Q: The target is a DUF952 domain-containing protein: MRRAFACHAVAGTRQGRQMTLIFKIVPKSLWQEAIGLGVFKGAPVDLQDGFIHFSAEDQVRETAAKHFAGQQELLLAAFDADSFGDKLKWETSRGGALFPHLYAPLDPTTALWVKDLPLSPDGSHDFPELAR
The starting minibinder is: QEEEDVGNLSPEQALRQLMSAIRKFEEVEADPEPSQEAILDAYVEILRAMRNRRLRRIGEILHERFFAMLKEKFPQ

Backbone model:
């Protein structure tokens, strides 16, 4: 049974404390190479900016609409923000909202789950349940 | 001792894979407004070279140069 959400991230699975979920939308081809390398160094924009971009639960649908519109062969990967310690920083992006940025390479095996992010017939992406 | 790579590549096949990565890199570098698809395609080919034991060191050099090139094209 999944719990009802009160805000972004509090809907994550618990083991005695709250967990903040963060998400990465990534092309399947890029993720497959990261698995083969044993490290995800970032998508091109992450390399340009010097940190890996994630989205919070209340940001990720807008991220898909603004930056991935119409794209196929995408995955959605979920992570525990707290697992990165001080390498994960919540920083202001365009628009003033705080976004999670990882200042380290990412071990792809630390994903809590990885699911398909397919296009719906209307051209938007069909998101899986984010809480697990 | 590595016993598995991105396939059973001969030295000639490995060289062709490397040359494909270089060609895609150069296409992105030459284009003043490269598409996201072109950037991704080149990047994936470079990562593939890094996975190939015959090409790993050259692939890492291409990766560093590709990253520097992208920062120059998109400085913000």
């Amino acid at each position: 049974m999944r719990r009802a959400f009160a805000c972004h991230a509090v809907a994550g699975t618990r083991q005695g404390r709250q967990m903040t979920l963060i998400f990465k939308i990534v092309p399947k081809s890029l993720w497959q190479e990261a698995i083969g390398l044993g490290v995800f160094k970032g998508a091109p924009v992450d390399l340009q900016d010097g940190f890996i971009h994630f989205s919070a639960e209340d940001q990720v649908r807008e991220t898909a609409a603004k930056h991935f519109a119409g794209q196929q062969e995408l995955l959605l990967a979920a992570f525990d923000a707290d697992s990165f310690g001080d390498k994960l920083k919540w920083e202001t992006s365009r628009g003033g909202a705080l976004f999670p940025h990882l200042y380290a390479p990412l071990d792809p095996t630390t994903a809590l789950w990885v699911k398909d992010l397919p296009l719906s017939p209307d051209g938007s992406h069909d998101f899986p349940e984010l809480a697990r | 001792q590595e016993e598995e790579d991105v396939g059973n590549l001969s030295p000639e096949q490995a060289l062709r894979q490397l040359m494909s990565a270089i060609r895609k890199f150069e296409e992105v570098e030459a284009d003043p407004e490269p598409s996201q698809e072109a950037i991704l395609d080149a990047y994936v080919e470079i990562l593939r070279a890094m996975r190939n034991r015959r090409l790993r060191r050259i692939g890492e050099i291409l990766h560093e140069r590709f990253f520097a090139m992208l920062k120059e094209k998109f400085p913000q």

A: Every effect on binding described here is computed, not measured in an experiment.

Q: The binder's Leu40, on helix 3, rests against the target's Pro27 and Leu30. What happens with alanine in its place?

A: Predicted binding is greatly reduced, and no reliable pose emerges. A methyl group is probably too short to cover that hydrophobic patch.

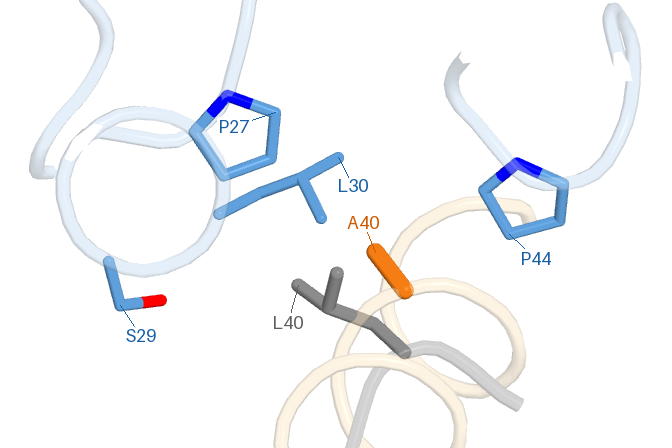
Alanine in place of Leu40 near target Pro27 and Leu30, with the old side chain gray, the new one orange and target residues blue. Each close-up shows one of several predicted models, with close polar atoms joined by dashes; the text follows the consensus of the predictions, so the two can differ.

Q: What about lysine in place of His63, on helix 4, which touches target Lys41 and Leu47?

A: Predicted affinity decreases sharply, leaving the binder's placement uncertain. A positive charge beside target Lys41 may be unwelcome, or the ring's packing may be missed.

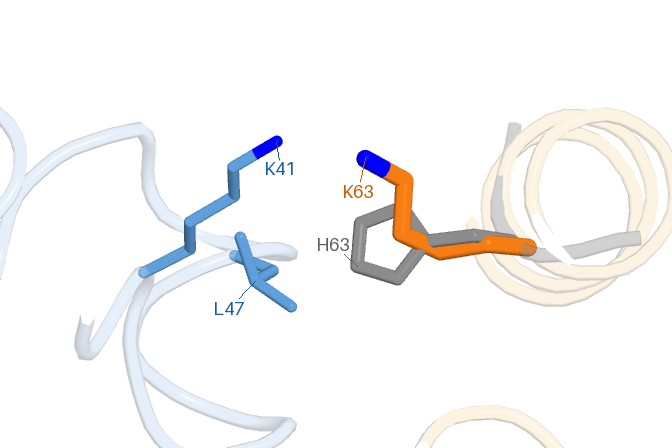
Lysine in place of His63, beside target Lys41 and Leu47.

Q: Binder Tyr43 lies among target Leu30, Ala43, Pro44 and Leu47, and hydrogen-bonds to the backbone of Gly42. How does lysine fare in its place?

A: It is computed to be highly unfavorable, with no dependable binding mode. A thin, charged chain presumably cannot fill a largely nonpolar site as the ring does.

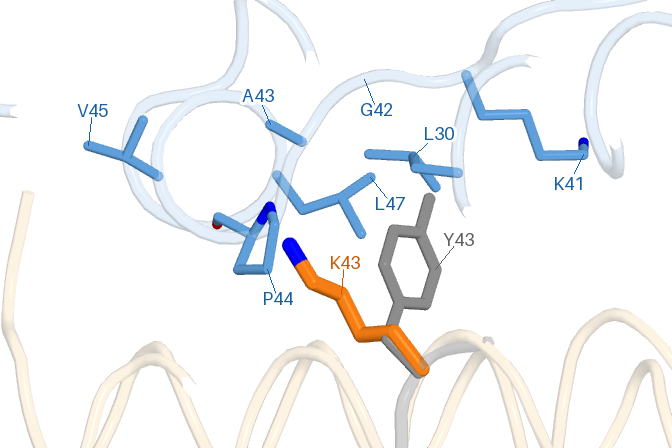
Lysine in place of Tyr43, overlaid on the earlier pose near target Leu30, Gly42 and Pro44.

Q: At those same sites, what of phenylalanine in place of Tyr43 together with asparagine in place of Leu40?

A: Predicted binding is much reduced, and the complex is poorly defined. Phenylalanine lacks the hydrogen-bonding hydroxyl, while asparagine brings a polar amide to target Pro27 and Leu30. Either could be responsible.

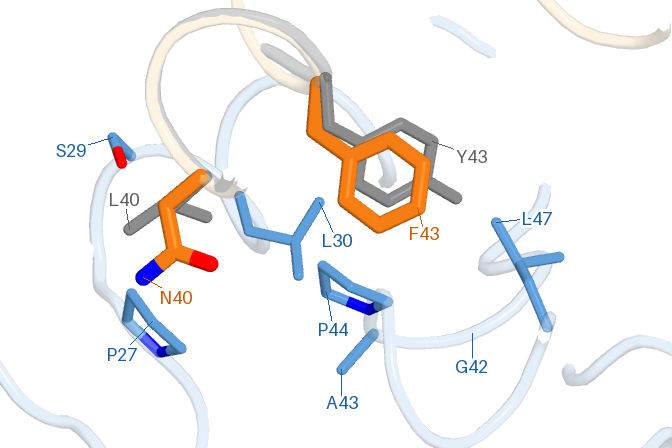
Phenylalanine in place of Tyr43 and asparagine in place of Leu40, overlaid on the earlier pose near target Pro27, Leu30 and Gly42.

Q: Binder Arg51 forms a salt bridge with target Glu33 and leans on Gly36 and Leu37. What does tryptophan do in its place?

A: Predicted affinity decreases steeply, and no trustworthy pose remains. The neutral indole cannot keep the salt bridge, which likely matters.

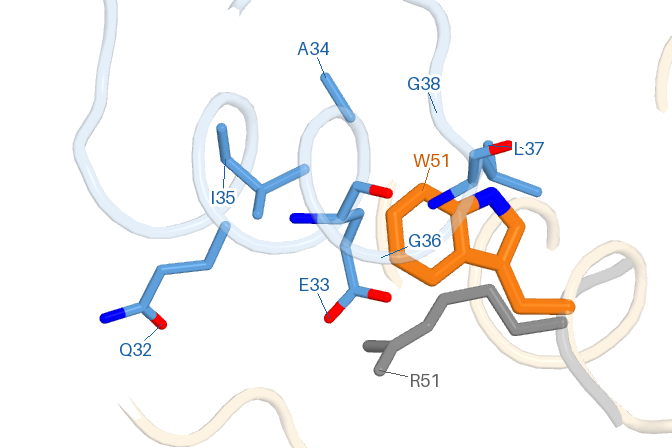
Tryptophan in place of Arg51, overlaid on the earlier pose near target Glu33, Gly36 and Leu37.

Q: Take alanine in place of Ile39, which contacts target Pro44, plus arginine in place of Leu70, which grazes target Gln48. What follows?

A: The pair is computed to be very unfavorable, so the starting design remains the incumbent. The binder's position is unclear, and the cause could be lost packing on the proline, the added charge, or both.

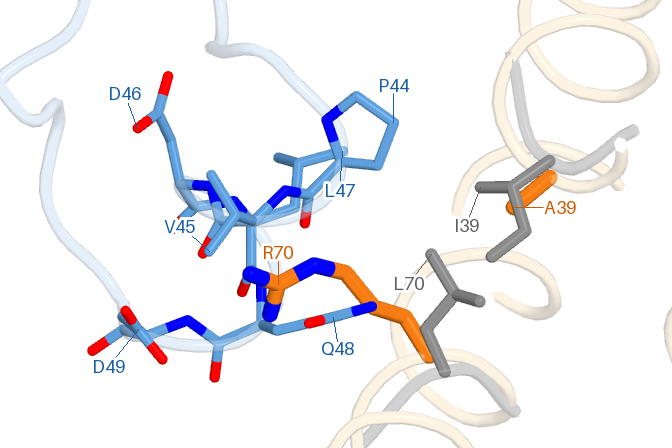
Alanine in place of Ile39 and arginine in place of Leu70, overlaid on the earlier pose near target Pro44 and Gln48.

Q: Gly7, in the binder's helix 1, makes no consistent contact with the target. What about glutamate in its place?

A: Predicted binding is improved, and this variant becomes the incumbent. Glu7 has no consistent partner either, so contacts do not explain the gain. Glutamate favors helices more than glycine does and may steady the fold.

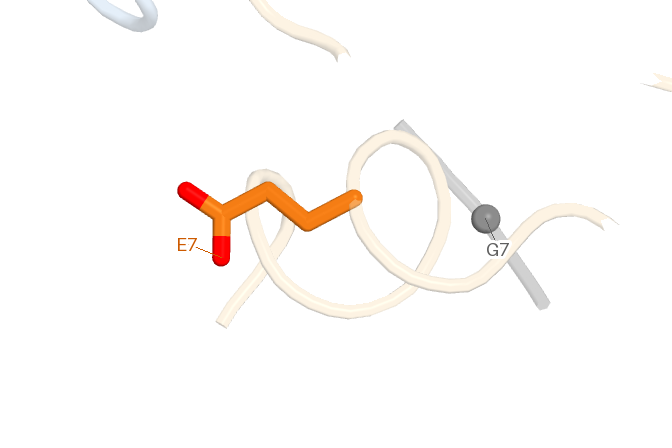
Glutamate in place of Gly7, with the old binder overlaid on the new pose and no target residue close enough to draw.

Q: In this incumbent, His63 touches target Lys41 and Phe67 touches target Leu47. What of lysine in place of His63 with alanine in place of Phe67?

A: Predicted affinity increases, and both mutations are carried forward. Each position keeps its partner. Elsewhere, binder Gln36 gains a hydrogen bond to target Gln71, while binder Met50 and Leu70 meet target Lys41 and Pro44, respectively. Removing the bulky phenyl ring may let the helices settle closer, though this variant alone cannot assign credit.

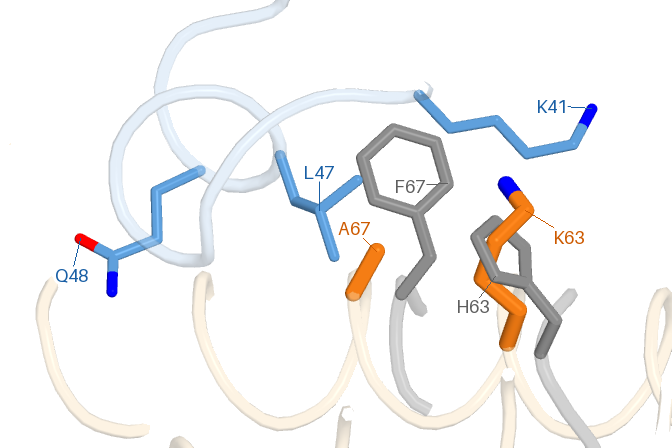
Lysine in place of His63 and alanine in place of Phe67, near target Lys41, Leu47 and Gln48.

Q: How about glutamine in place of Tyr43, which still hydrogen-bonds to target Gly42 amid Leu30, Ala43, Pro44 and Leu47?

A: Predicted binding is severely reduced, without a credible pose. Glutamine can form hydrogen bonds, so its failure, like that of lysine, suggests the site needs the ring's broad surface.

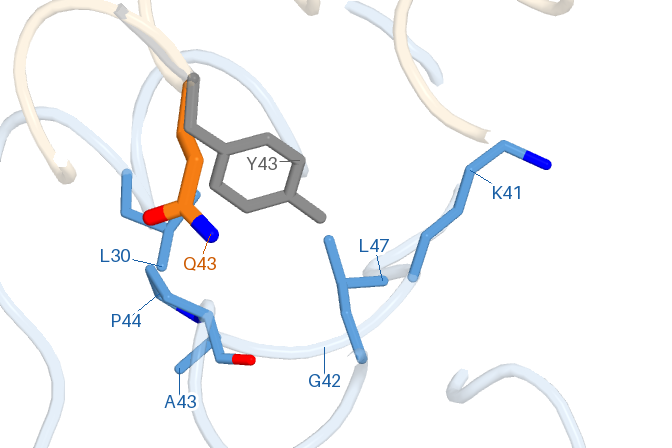
Glutamine in place of Tyr43, overlaid on the earlier pose near target Leu30, Gly42 and Pro44.

Q: Binder Leu40 covers target Pro27 and Leu30, and binder Val44 meets target Ser29, Leu30 and Glu33. What comes of asparagine in place of Leu40 and leucine in place of Val44?

A: Predicted affinity decreases greatly. Leu44 keeps the same neighbors, but Asn40 only brushes target Pro27, Leu30 and Pro44, and the bond to target Gln71 disappears. Lost hydrophobic packing at position 40 would fit the alanine result, although Leu44 may contribute.

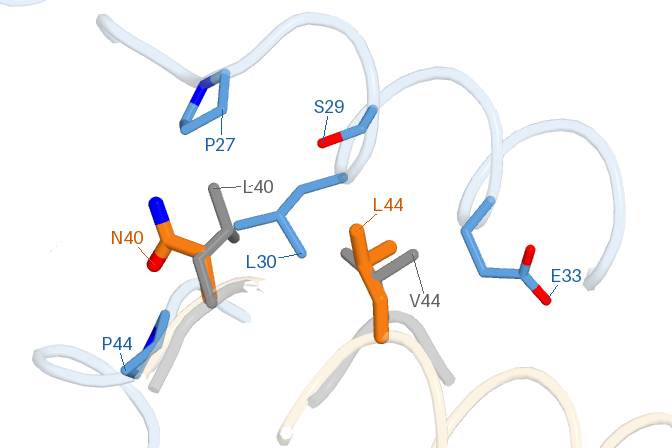
Asparagine in place of Leu40 and leucine in place of Val44, near target Pro27, Ser29, Leu30 and Glu33.

Q: And glutamate in place of Gln36, the binder residue that hydrogen-bonds to target Gln71?

A: That mutation is computed to be strongly unfavorable, and the docking becomes uncertain. Glutamate has a similar shape but is charged and cannot donate a hydrogen bond, either of which may spoil the pairing.

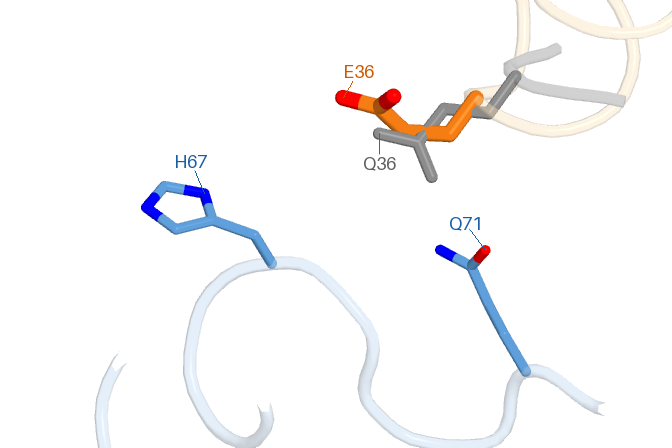
Glutamate in place of Gln36, near target His67 and Gln71.

Q: Phe74, in a binder loop, lies against target Gln48. What does asparagine do in its place?

A: Predicted binding is reduced. Asn74 hardly reaches Gln48, suggesting that the larger ring provides useful cover there.

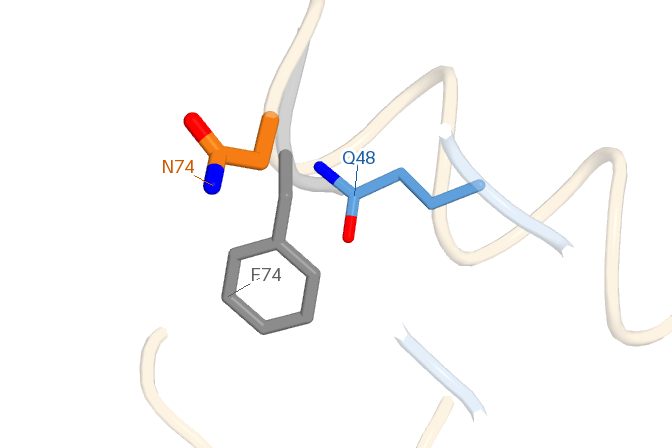
Asparagine in place of Phe74, beside target Gln48.

Q: Binder Glu7 now skims target Gly36, while Glu60, on helix 4, has no regular target partner. What about leucine in place of Glu7 and glutamine in place of Glu60?

A: There is a large decrease in predicted affinity. Leu7 makes no lasting contact and Gln60 only grazes target Lys41, so the contacts explain little. Removing two negative charges might disturb the binder's own electrostatics or its attraction to that lysine.

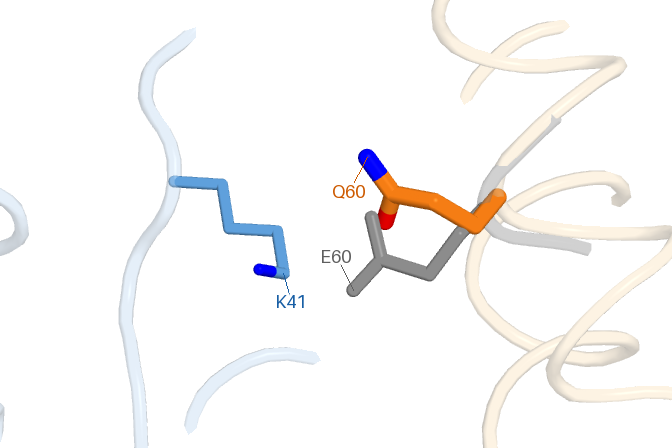
Glutamine in place of Glu60, near target Lys41.

Q: The binder's own Leu47, on helix 3, sits against target Glu33 and Leu37. How does tryptophan fare in its place?

A: Predicted binding is greatly reduced. The indole touches target Leu30, Glu33, Ala34, Leu37, Val39, Phe40 and Lys41, and binder Arg51 gains packing against Glu33. Yet binder Gln36 and Met50 lose their hold on target Gln71 and Lys41. The big ring may pry the rest of the interface out of position.

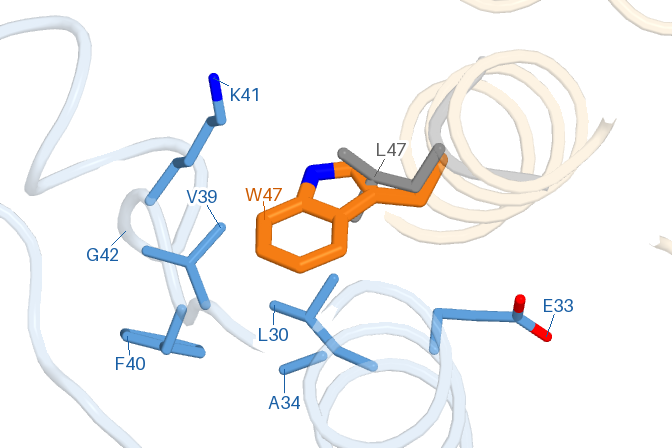
Tryptophan in place of binder Leu47, among target Leu30, Glu33, Val39 and Lys41.

Q: Binder Arg48 and Arg51 both form salt bridges with target Glu33. What happens with glycine in place of Arg48 and glutamine in place of Arg51?

A: The variant is computed to be highly unfavorable and has no well-defined pose. Glu33 loses both positive partners, a likely cause, and glycine may also loosen helix 3.

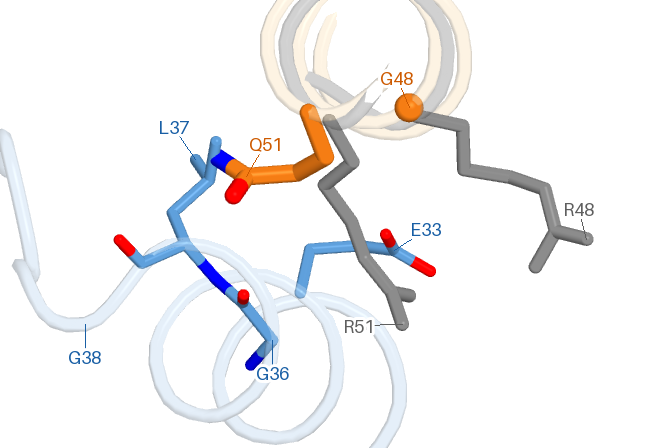
Glycine in place of Arg48 and glutamine in place of Arg51, overlaid on the earlier pose near target Glu33 and Leu37.

Q: What of arginine in place of Lys71, on helix 4, which contacts target Gln48?

A: Predicted binding is essentially unchanged, and the incumbent keeps Lys71. Arginine retains that contact and adds a hydrogen bond to the backbone of target Leu47, which may merely replace a bond to water.

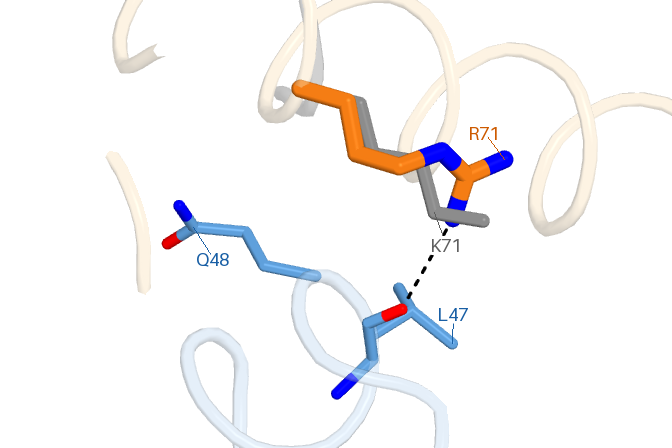
Arginine in place of Lys71, beside target Leu47 and Gln48.

Q: Binder Lys63 rests on target Lys41. What does histidine in place of Lys63, restoring the starting residue, do?

A: Predicted affinity increases, making this the incumbent. His63 still touches Lys41, while binder Arg51 gains packing against target Glu33 and binder Leu70 against target Leu47. Mostly neutral histidine probably avoids repulsion between two lysines. The result also implies that Ala67 drove the earlier paired gain, despite Lys63.

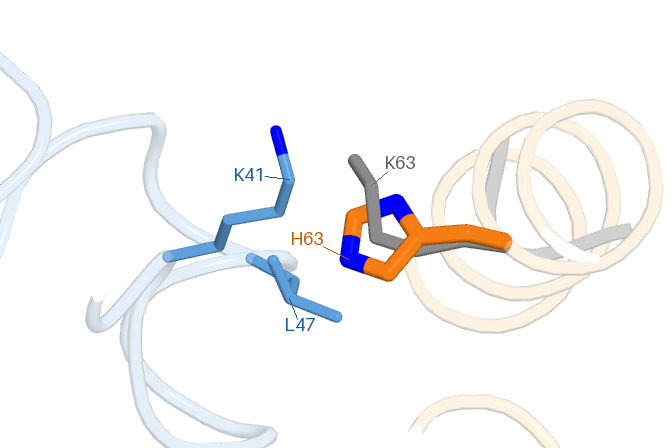
Histidine in place of Lys63, near target Lys41 and Leu47.

Q: Binder Leu47 meets target Glu33 and Leu37, and binder Ala67 meets the target's Leu47. What about phenylalanine in place of Leu47 with lysine in place of Ala67?

A: Predicted binding is sharply reduced, and no convincing arrangement appears. Both side chains grow, so crowding is plausible at either site, but their effects cannot be separated.

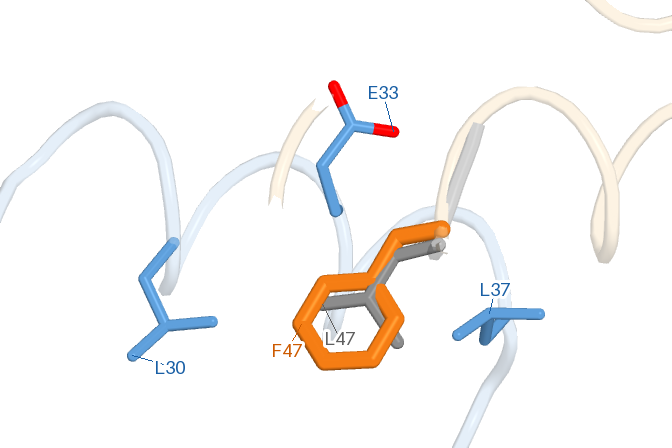
Phenylalanine in place of binder Leu47, overlaid on the earlier pose near target Leu30, Glu33 and Leu37.

Q: And tyrosine in place of Arg51, which pairs with target Glu33 and lies along Gly36 and Leu37?

A: Predicted affinity decreases by a wide margin. Tyrosine touches all three and hydrogen-bonds to both the side chain and backbone of Glu33, but the salt bridge is gone. As with tryptophan, a neutral ring seems a poor substitute for the charge.

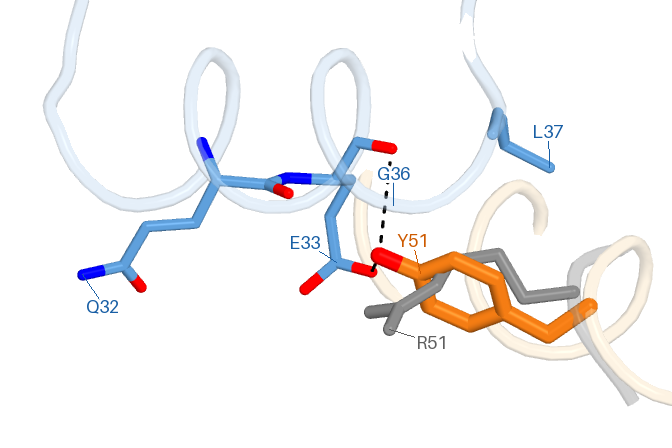
Tyrosine in place of Arg51, near target Glu33, Gly36 and Leu37.

Q: Which design ranks best overall?

A: The one with glutamate in place of Gly7 and alanine in place of Phe67, with His63 as at the start. Its predicted binding is greatly improved over the starting design, and its interface is modelled with confidence. Its sequence is: QEEEDVENLSPEQALRQLMSAIRKFEEVEADPEPSQEAILDAYVEILRAMRNRRLRRIGEILHERFAAMLKEKFPQ

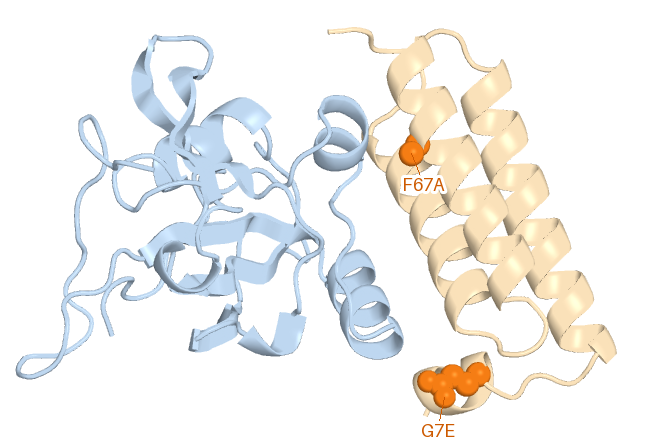
The final complex, with the target pale blue, the binder pale orange, and the changed side chains, Glu7 and Ala67, as orange spheres.

Q: What does this target want from a binder?

A: The predictions favor an interface carried by helix 3. Tyr43 supplies an aromatic ring and a hydrogen bond to the target's Gly42 backbone. Around it sit aliphatic side chains: Leu40 on target Pro27 and Leu30, and Leu47 on target Glu33 and Leu37, along with Ile39 and Val44, whose separate contributions are untested. Arg48 and Arg51 offer positive charge to target Glu33, and binder position 36 prefers glutamine to glutamate.

Beyond that helix, they favor histidine at 63 beside target Lys41, a small alanine at 67 against target Leu47, phenylalanine at 74 over target Gln48, and glutamate rather than glycine at 7. They disfavor small or polar residues at binder position 40, loss of the ring at 43, large rings at 47, neutral residues at 51 and lysine at 63. Extra contacts alone do not ensure better predicted binding, especially when they cost a salt bridge or interactions elsewhere.